# Designing a minibinder against Phage Tail protein X

The target is Phage Tail protein X from Desulfovibrio.

Target sequence: MAAKTYRTVQGDAWDSIAYKLWAKEHFMHYLMAANPAHLDILVFTAGIELSVPALPVSSTTTEGLPPWMQ

Starting binder: SDEFLKQLLKALKTGSAKNLKMFARAFLYYLEDTPDLEDEEAIEEIIERFEKNLPEEDKKILKRIKKVYKEKKSNS

Predicted complex (target, then binder):
């Protein structure tokens, strides 16, 4: 079963995509780690499919946060 | 995980200068988000490469990277 994917639009960047996915540009390093073949891209063209990893933190506010993020 | 560090270092070794600011931001966020830093040799090599290669206008990011790393290294 394939991981969740995100299809880029023209003008996307690693930080803007992370914000779209998780409301946190801070998490772009997780996206980059899941997509090493695309690391040379600074500004994406439309139509590139990126794998969207599961994060180690929950996006629900009360559970799954690592202690150091509080 | 350390997979980010491996891929980042590989990209820096083959690297385009245009992506360095974005790589430095991602590295800072990785350090902030990673409670137990394991591969200090890779981290220090990455810092050295940014020190050599980041433009001066972007070196503010490197200052933050060094601060976060020093704090986490002291606490481990």
């Amino acid at each position: 079963m394939a991981a969740k994917t995100y299809r880029t639009v023209q003008g996307d960047a690693w930080d803007s995509i992370a914000y779209k996915l998780w409301a946190k540009e801070h998490f772009m390093h997780y996206l980059m780690a899941a997509n090493p073949a695309h690391l040379d891209i600074l500004v994406f063209t439309a139509g590139i499919e990126l794998s969207v990893p599961a994060l180690p933190v929950s996006s629900t506010t009360t559970e799954g946060l690592p202690p150091w993020m509080q | 995980s350390d997979e980010f560090l491996k891929q980042l270092l590989k990209a820096l070794k083959t690297g385009s200068a245009k992506n360095l600011k974005m790589f430095a931001r991602a590295f800072l966020y990785y350090l902030e988000d990673t409670p137990d830093l394991e591969d200090e040799e890779a981290i220090e090599e990455i810092i050295e490469r940014f020190e050599k290669n980041l433009p001066e206008e972007d070196k503010k990011i490197l200052k933050r990277i060094k601060k976060v790393y020093k704090e986490k290294k002291s606490n481990s």

All structures here are computed, so every effect on binding is a prediction rather than a measurement.

## Arginine in place of Glu3, glutamate in place of Asp33

Q: What comes of reversing a charge in binder helix 1 and lengthening an acid in helix 2?

A: The predicted effect is strongly negative, and the starting binder remains the current lead. Asp33 hydrogen-bonds to target His26 and His29, whereas glutamate only rests against His26 and Phe27. Binder Glu32 also loses its bond to His26. Position 3 only grazes the target, so position 33 is the likelier cause.

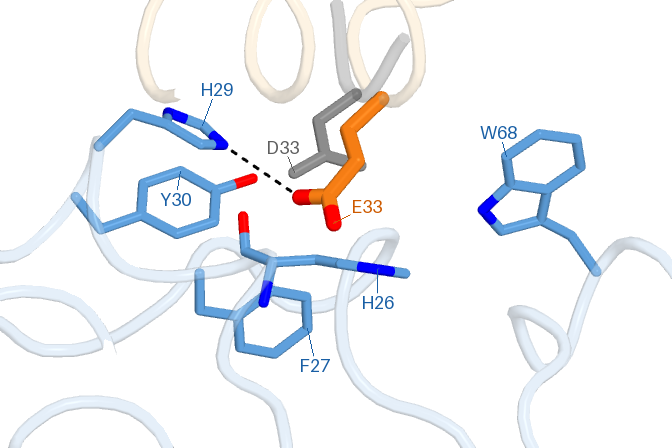
Glutamate (orange) in place of Asp33 (gray), with target residues including His26, Phe27 and His29 in blue. Each close-up shows one of several predicted models, with close polar atoms joined by dashes; some don't hold up in repeat predictions, and the text doesn't count them.

## Methionine in place of both Ala26 and Pro35

Q: How do methionines in helix 2 and a binder loop fare?

A: This design is expected to be a weaker binder. Position 26 trades target Met28 for His29 while keeping Met32, and position 35 makes no lasting contact. Binder Phe4 and Asn19 also lose interactions, perhaps because the added bulk shifts the fit.

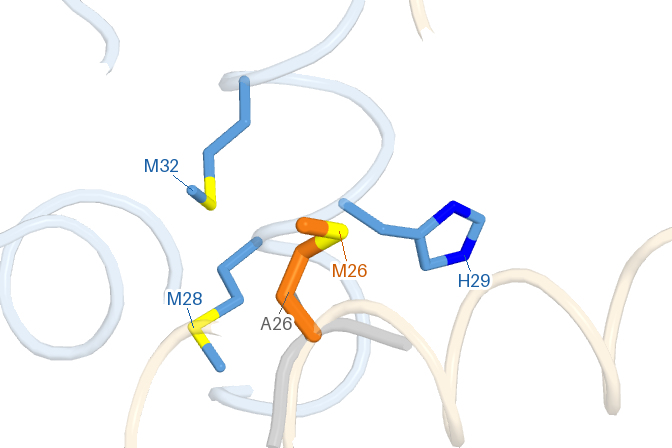
Methionine in place of Ala26, beside target Met28, His29 and Met32.

## Aspartate in place of Gln7

Q: What does a short acid do in helix 1?

A: The predicted effect is positive, and this design becomes the current lead. Both side chains lie against target Pro36, so the contacts leave the gain unexplained.

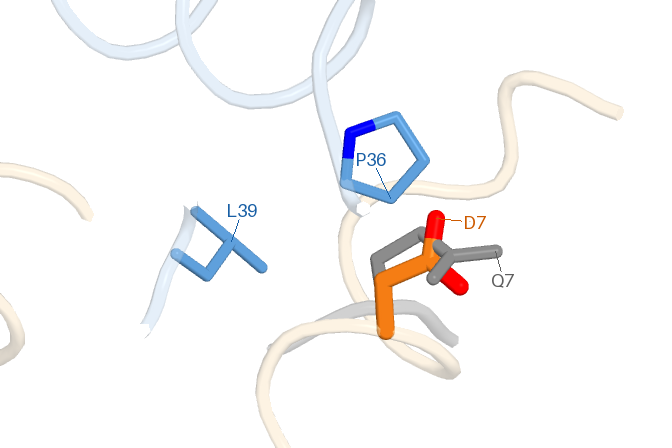
Aspartate in place of Gln7, near target Pro36 and Leu39.

## Asparagine in place of Ser76

Q: Does this mutation at the binder's C-terminus matter?

A: Predicted binding is essentially unchanged, so serine stays. Neither residue has a steady contact with the target.

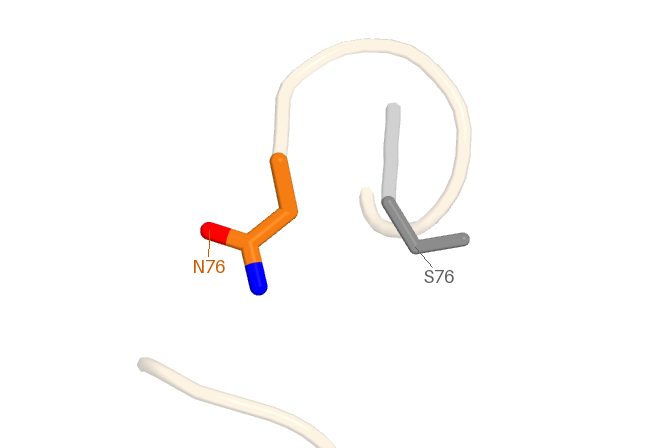
Asparagine in place of Ser76, with no target residue nearby.

## Valine in place of Met22

Q: How does a shorter, branched side chain suit helix 2?

A: The predicted effect is neutral, and methionine stays. Valine keeps target Met28 and Leu42 but no longer reaches Trp14, suggesting that this last contact is dispensable.

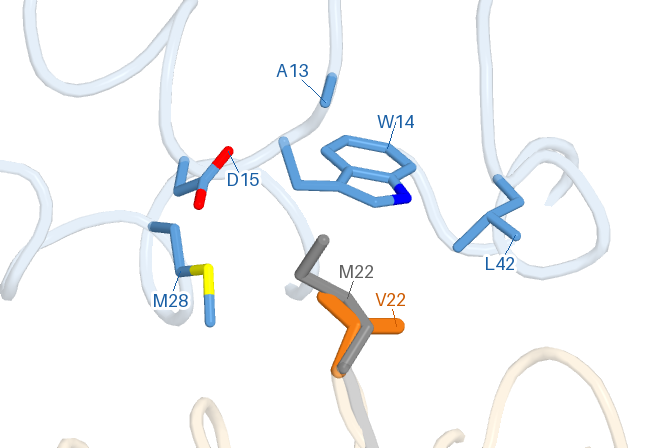
Valine in place of Met22, with target Trp14, Met28 and Leu42.

## Glutamine in place of Asn19

Q: What if this helix 2 amide grows by one carbon?

A: Binding is expected to be about the same, and the current lead stands. Asparagine hydrogen-bonds to the backbone of target Leu39 and Asp40. Glutamine keeps only the Asp40 bond but also leans on that residue, which may compensate.

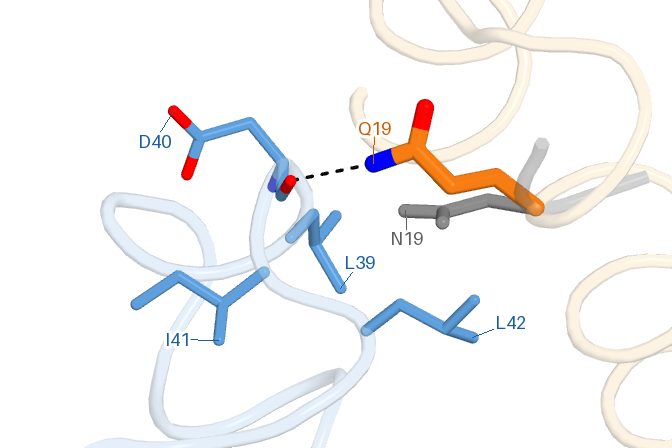
Glutamine in place of Asn19, beside target Leu39 and Asp40.

## Leucine in place of Glu32

Q: What happens when this helix 2 acid becomes hydrophobic?

A: The design is expected to be a much weaker binder and is set aside. Glutamate sits against target His26, while leucine finds no steady partner. That loop histidine probably prefers a polar or acidic neighbor.

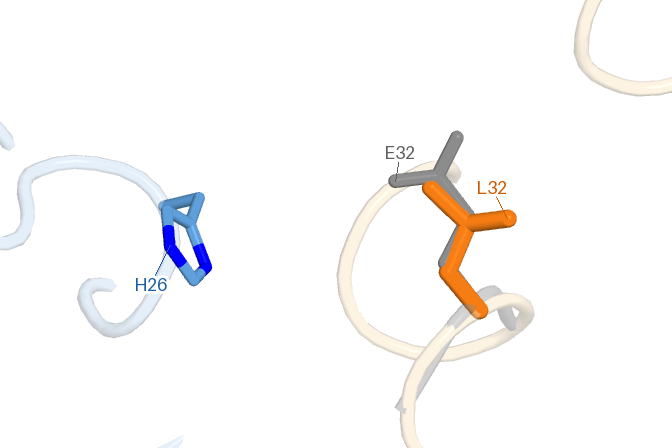
Leucine in place of Glu32, near target His26.

## Methionine in place of Asp7, aspartate in place of Tyr29

Q: What follows from removing an acid in helix 1 and adding one in helix 2?

A: The predicted effect is negative, so neither mutation is kept. Methionine adds target Met32, Ala33 and Leu39 to the Pro36 contact. Aspartate, however, keeps only His26 of the tyrosine's target partners, losing Met28 and His29. Losing the ring, along with contacts from binder Ala11, Met22 and Arg25, may outweigh the new packing.

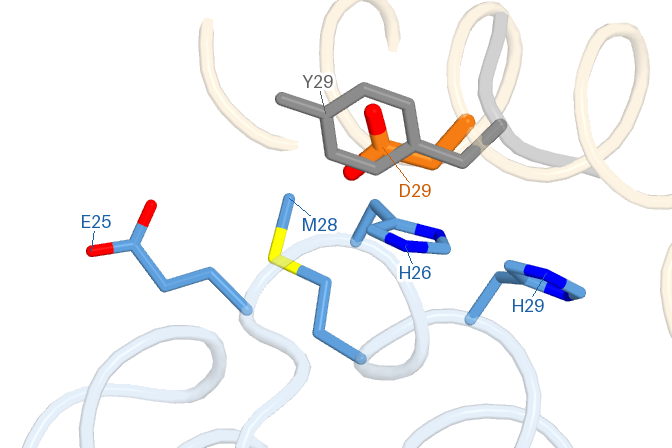
Aspartate in place of Tyr29, with target His26, Met28 and His29.

## Leucine in place of Tyr29

Q: How does an aliphatic side chain compare with this helix 2 ring?

A: A much weaker binder is expected, and tyrosine stays. Leucine still meets target His26, Met28 and His29. Elsewhere, binder Phe4 parts from target His29, Ala11 parts from target Leu39, and Arg25 loses a salt bridge to target Glu25. The tyrosine's shape may help seat the wider interface.

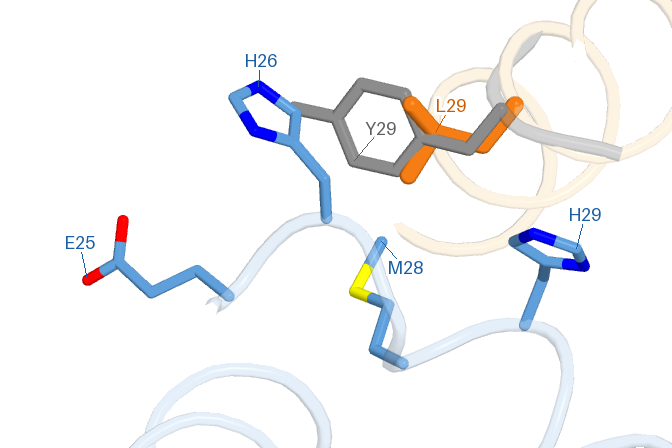
Leucine in place of Tyr29, with target Glu25, His26, Met28 and His29.

## Asparagine in place of Phe4

Q: What does swapping a ring for an amide do in helix 1?

A: The predicted effect is large and negative, so Phe4 stays. Phenylalanine covers target His29 and Ala33, but asparagine reaches only Ala33, and binder Arg25 loses its bridge to target Glu25. This target helix appears to favor a broad nonpolar partner.

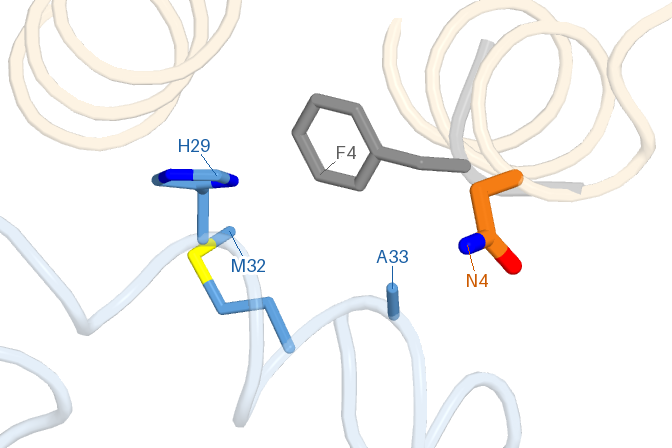
Asparagine in place of Phe4, near target His29, Met32 and Ala33.

## Arginine in place of Tyr30, methionine in place of Glu32

Q: How does binder helix 2 fare with a more positive charge?

A: This design is expected to be a weaker binder and is dropped. Arginine keeps the tyrosine's contact with target His29 and adds a hydrogen bond. Methionine, though, lets go of target His26, and binder Asp33 loses its bond there. Those losses plausibly dominate, although neither mutation is isolated.

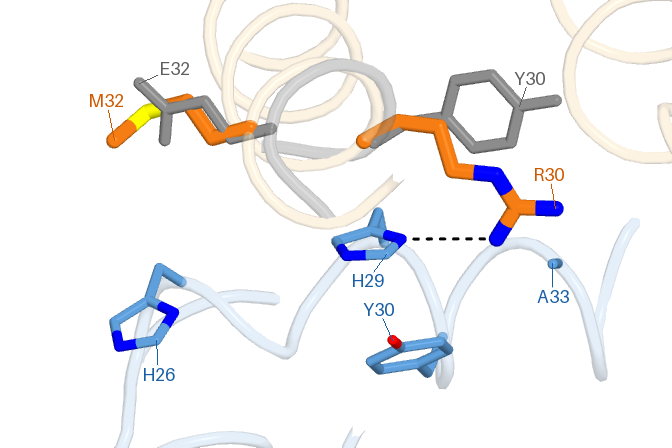
Arginine in place of Tyr30 and methionine in place of Glu32, with target His26 and His29.

## Serine in place of Ala26, arginine in place of Tyr29

Q: What if the middle of helix 2 becomes more polar?

A: The predicted effect is sharply negative, and the current lead stands. The original pair lies against target His26, Met28, His29 and Met32. The new design cannot be placed reliably on the target, so its contacts offer no explanation.

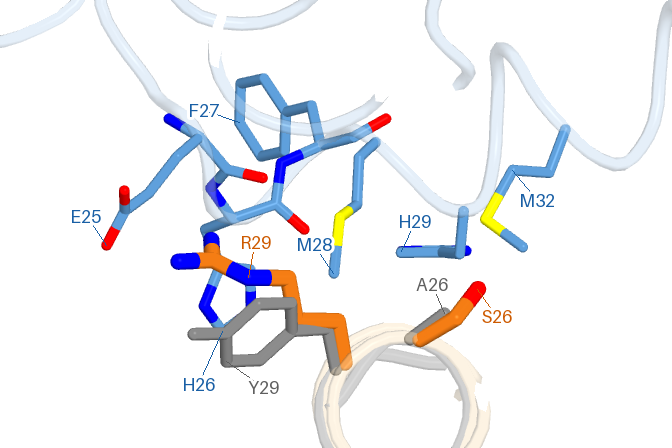
Serine in place of Ala26 and arginine in place of Tyr29, overlaid on the earlier design's pose beside target His26, Met28, His29 and Met32.

## Methionine in place of Asn19, leucine in place of Ala42

Q: What do larger nonpolar residues in helices 2 and 3 bring?

A: This design is expected to be a stronger binder, and both mutations join Asp7 in the current lead. Position 19 exchanges its backbone hydrogen bonds for packing along target Asp40, Ile41 and Leu42, a largely hydrophobic stretch of loop. Binder position 42 makes no steady contact, so methionine is the likelier contributor, though untested alone. The bridge from binder Arg25 to target Glu25 disappears and so seems inessential.

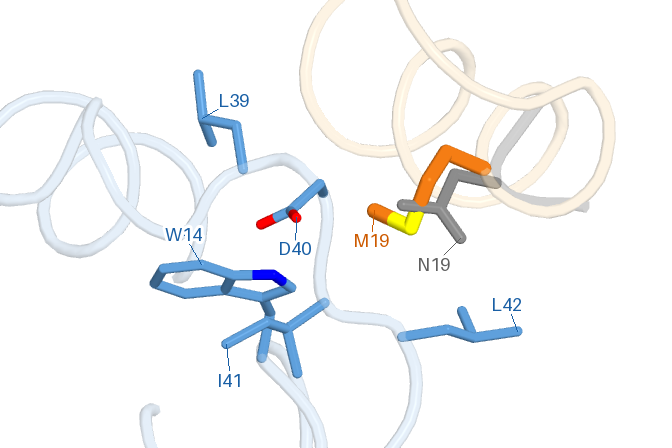
Methionine in place of Asn19, beside target Asp40, Ile41 and Leu42.

## Methionine in place of Tyr30

Q: How does a flexible chain compare with this ring in binder helix 2?

A: The predicted effect is negative, so tyrosine stays. Both residues touch target His29. Binder Phe4 gains target Met32, but Glu32 loses the hydrogen bond it makes to target His26 in the current lead, suggesting an indirect cost.

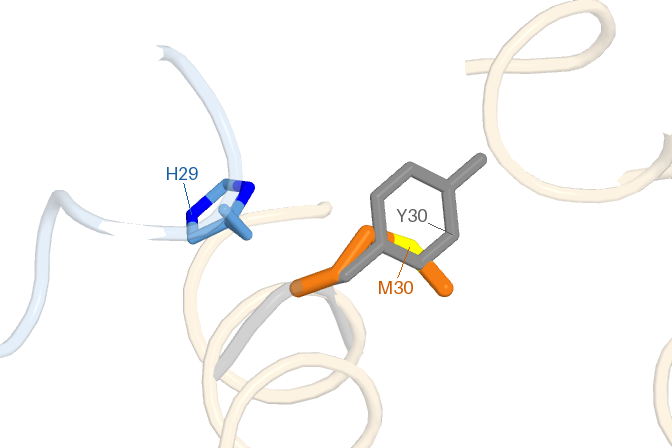
Methionine in place of binder Tyr30, beside target His29.

## Proline in place of Glu56

Q: What does proline do in binder helix 4?

A: Expected binding stays about level, and the mutation is not kept. Proline can disturb helices, but neither residue engages the target.

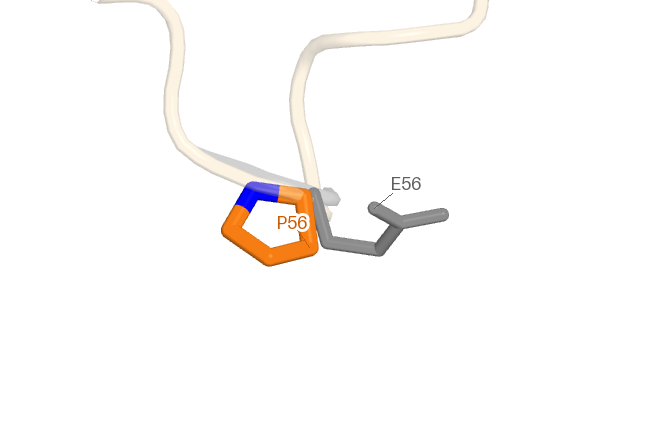
Proline in place of Glu56, with no target residue in range.

## Leucine in place of Ala11, arginine in place of Met19

Q: What comes of more bulk in helix 1 and a new charge in helix 2?

A: A weaker binder is expected, and neither mutation carries forward. Position 11 keeps target Leu39. Arginine contacts target Asp40 and bonds to its backbone but gives up Ile41 and Leu42, while binder Asp7 and Phe23 also lose contacts. Reduced nonpolar packing is a plausible cause.

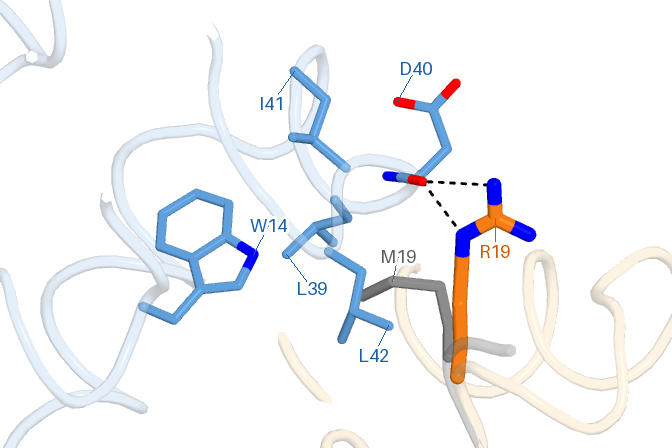
Arginine in place of Met19, near target Asp40, Ile41 and Leu42.

## Histidine in place of Tyr29

Q: How does a smaller aromatic ring suit helix 2?

A: The predicted effect is negative, and tyrosine stays. The new ring keeps target His26 but misses Met28, and binder Glu32 and Asp33 lose their bonds to His26. Binder Lys18 gains target Leu42, apparently without making up the difference. Aromatic character alone seems insufficient here.

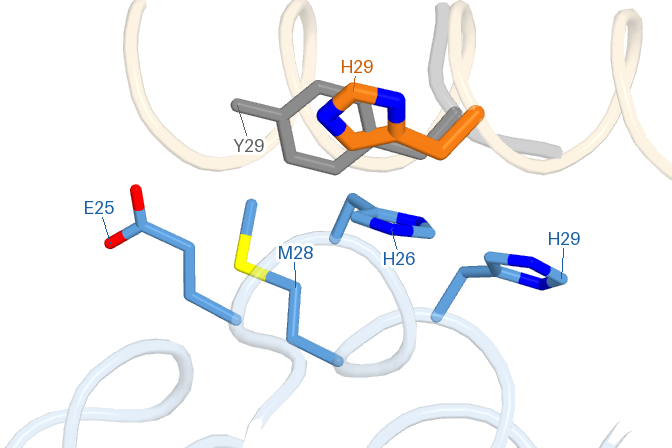
Histidine in place of Tyr29, with target His26 and Met28.

## Leucine in place of Arg25, aspartate in place of Tyr30

Q: How does binder helix 2 fare with a more negative charge?

A: This design is expected to be a weaker binder and is set aside. Leucine cannot form arginine's salt bridge with target Asp15 and only skims Met28. Aspartate still meets target His29, but binder Glu32 leaves target His26 and Met19 leaves target Asp40. Either mutation could be responsible.

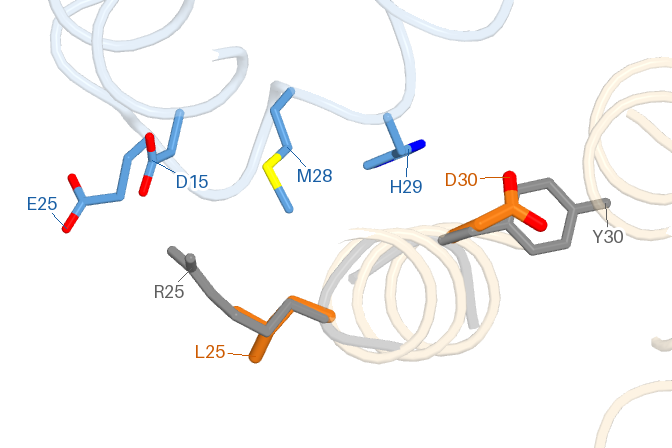
Leucine in place of Arg25 and aspartate in place of Tyr30, with target Asp15, Met28 and His29.

## Threonine in place of Met22, glutamate in place of Asp33

Q: What happens when one helix 2 side chain shortens and another lengthens?

A: The predicted effect is negative, and the current lead stands. Threonine only brushes target Trp14, Met28 and Leu42, where methionine nestles. Glutamate keeps the bonds to target His26 and His29 this time, yet binder Glu32 again loses its His26 bond. Thinner packing and a disturbed neighbor may both contribute.

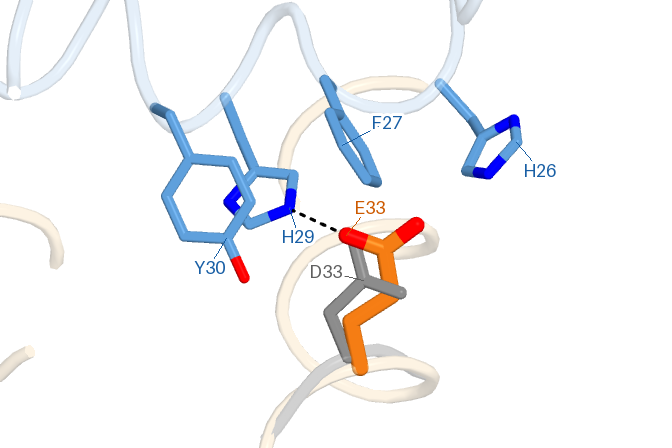
Glutamate in place of Asp33, near target His26, Phe27 and His29.

## The resulting binder

The best design carries aspartate in place of Gln7, methionine in place of Asn19 and leucine in place of Ala42. It is expected to be a much stronger binder than the starting design, and its interface is modeled with confidence.

Final sequence: SDEFLKDLLKALKTGSAKMLKMFARAFLYYLEDTPDLEDEELIEEIIERFEKNLPEEDKKILKRIKKVYKEKKSNS

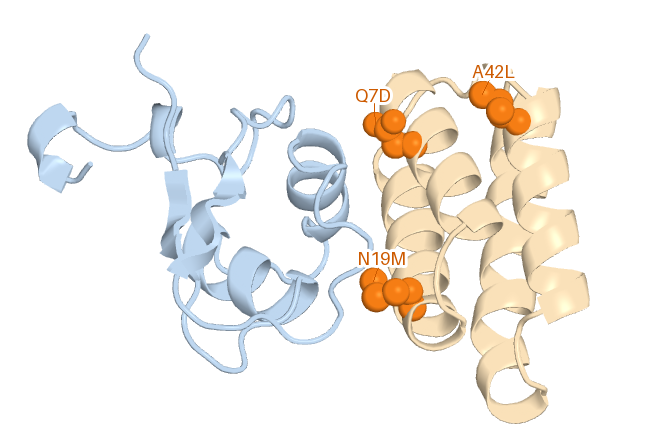
The whole final complex, with the target pale blue, the binder pale orange and the mutated side chains as orange spheres.

## What this target wants from a binder

The predictions favor nonpolar packing from binder helix 2. Met19 lies along target Asp40 to Leu42, Phe23 covers target Met32 and Leu39, and a small Ala26 fits against Met32. At position 22, either methionine or valine serves against target Met28 and Leu42. From helix 1, the predictions favor Phe4 over target His29 and Ala33, and Asp7 beside target Pro36.

Around target His26 and His29, they favor tyrosines at binder positions 29 and 30, with Glu32 and the shorter Asp33 supplying hydrogen bonds. Binder Arg25 adds a salt bridge to target Asp15.

The clearest mutations to avoid, each predicted to weaken binding on its own, are asparagine at binder position 4, leucine or histidine at 29, methionine at 30 and leucine at 32. Glutamate at 33 and replacements for Arg25 or Ala26 also look unfavorable, though that evidence comes only from paired mutations.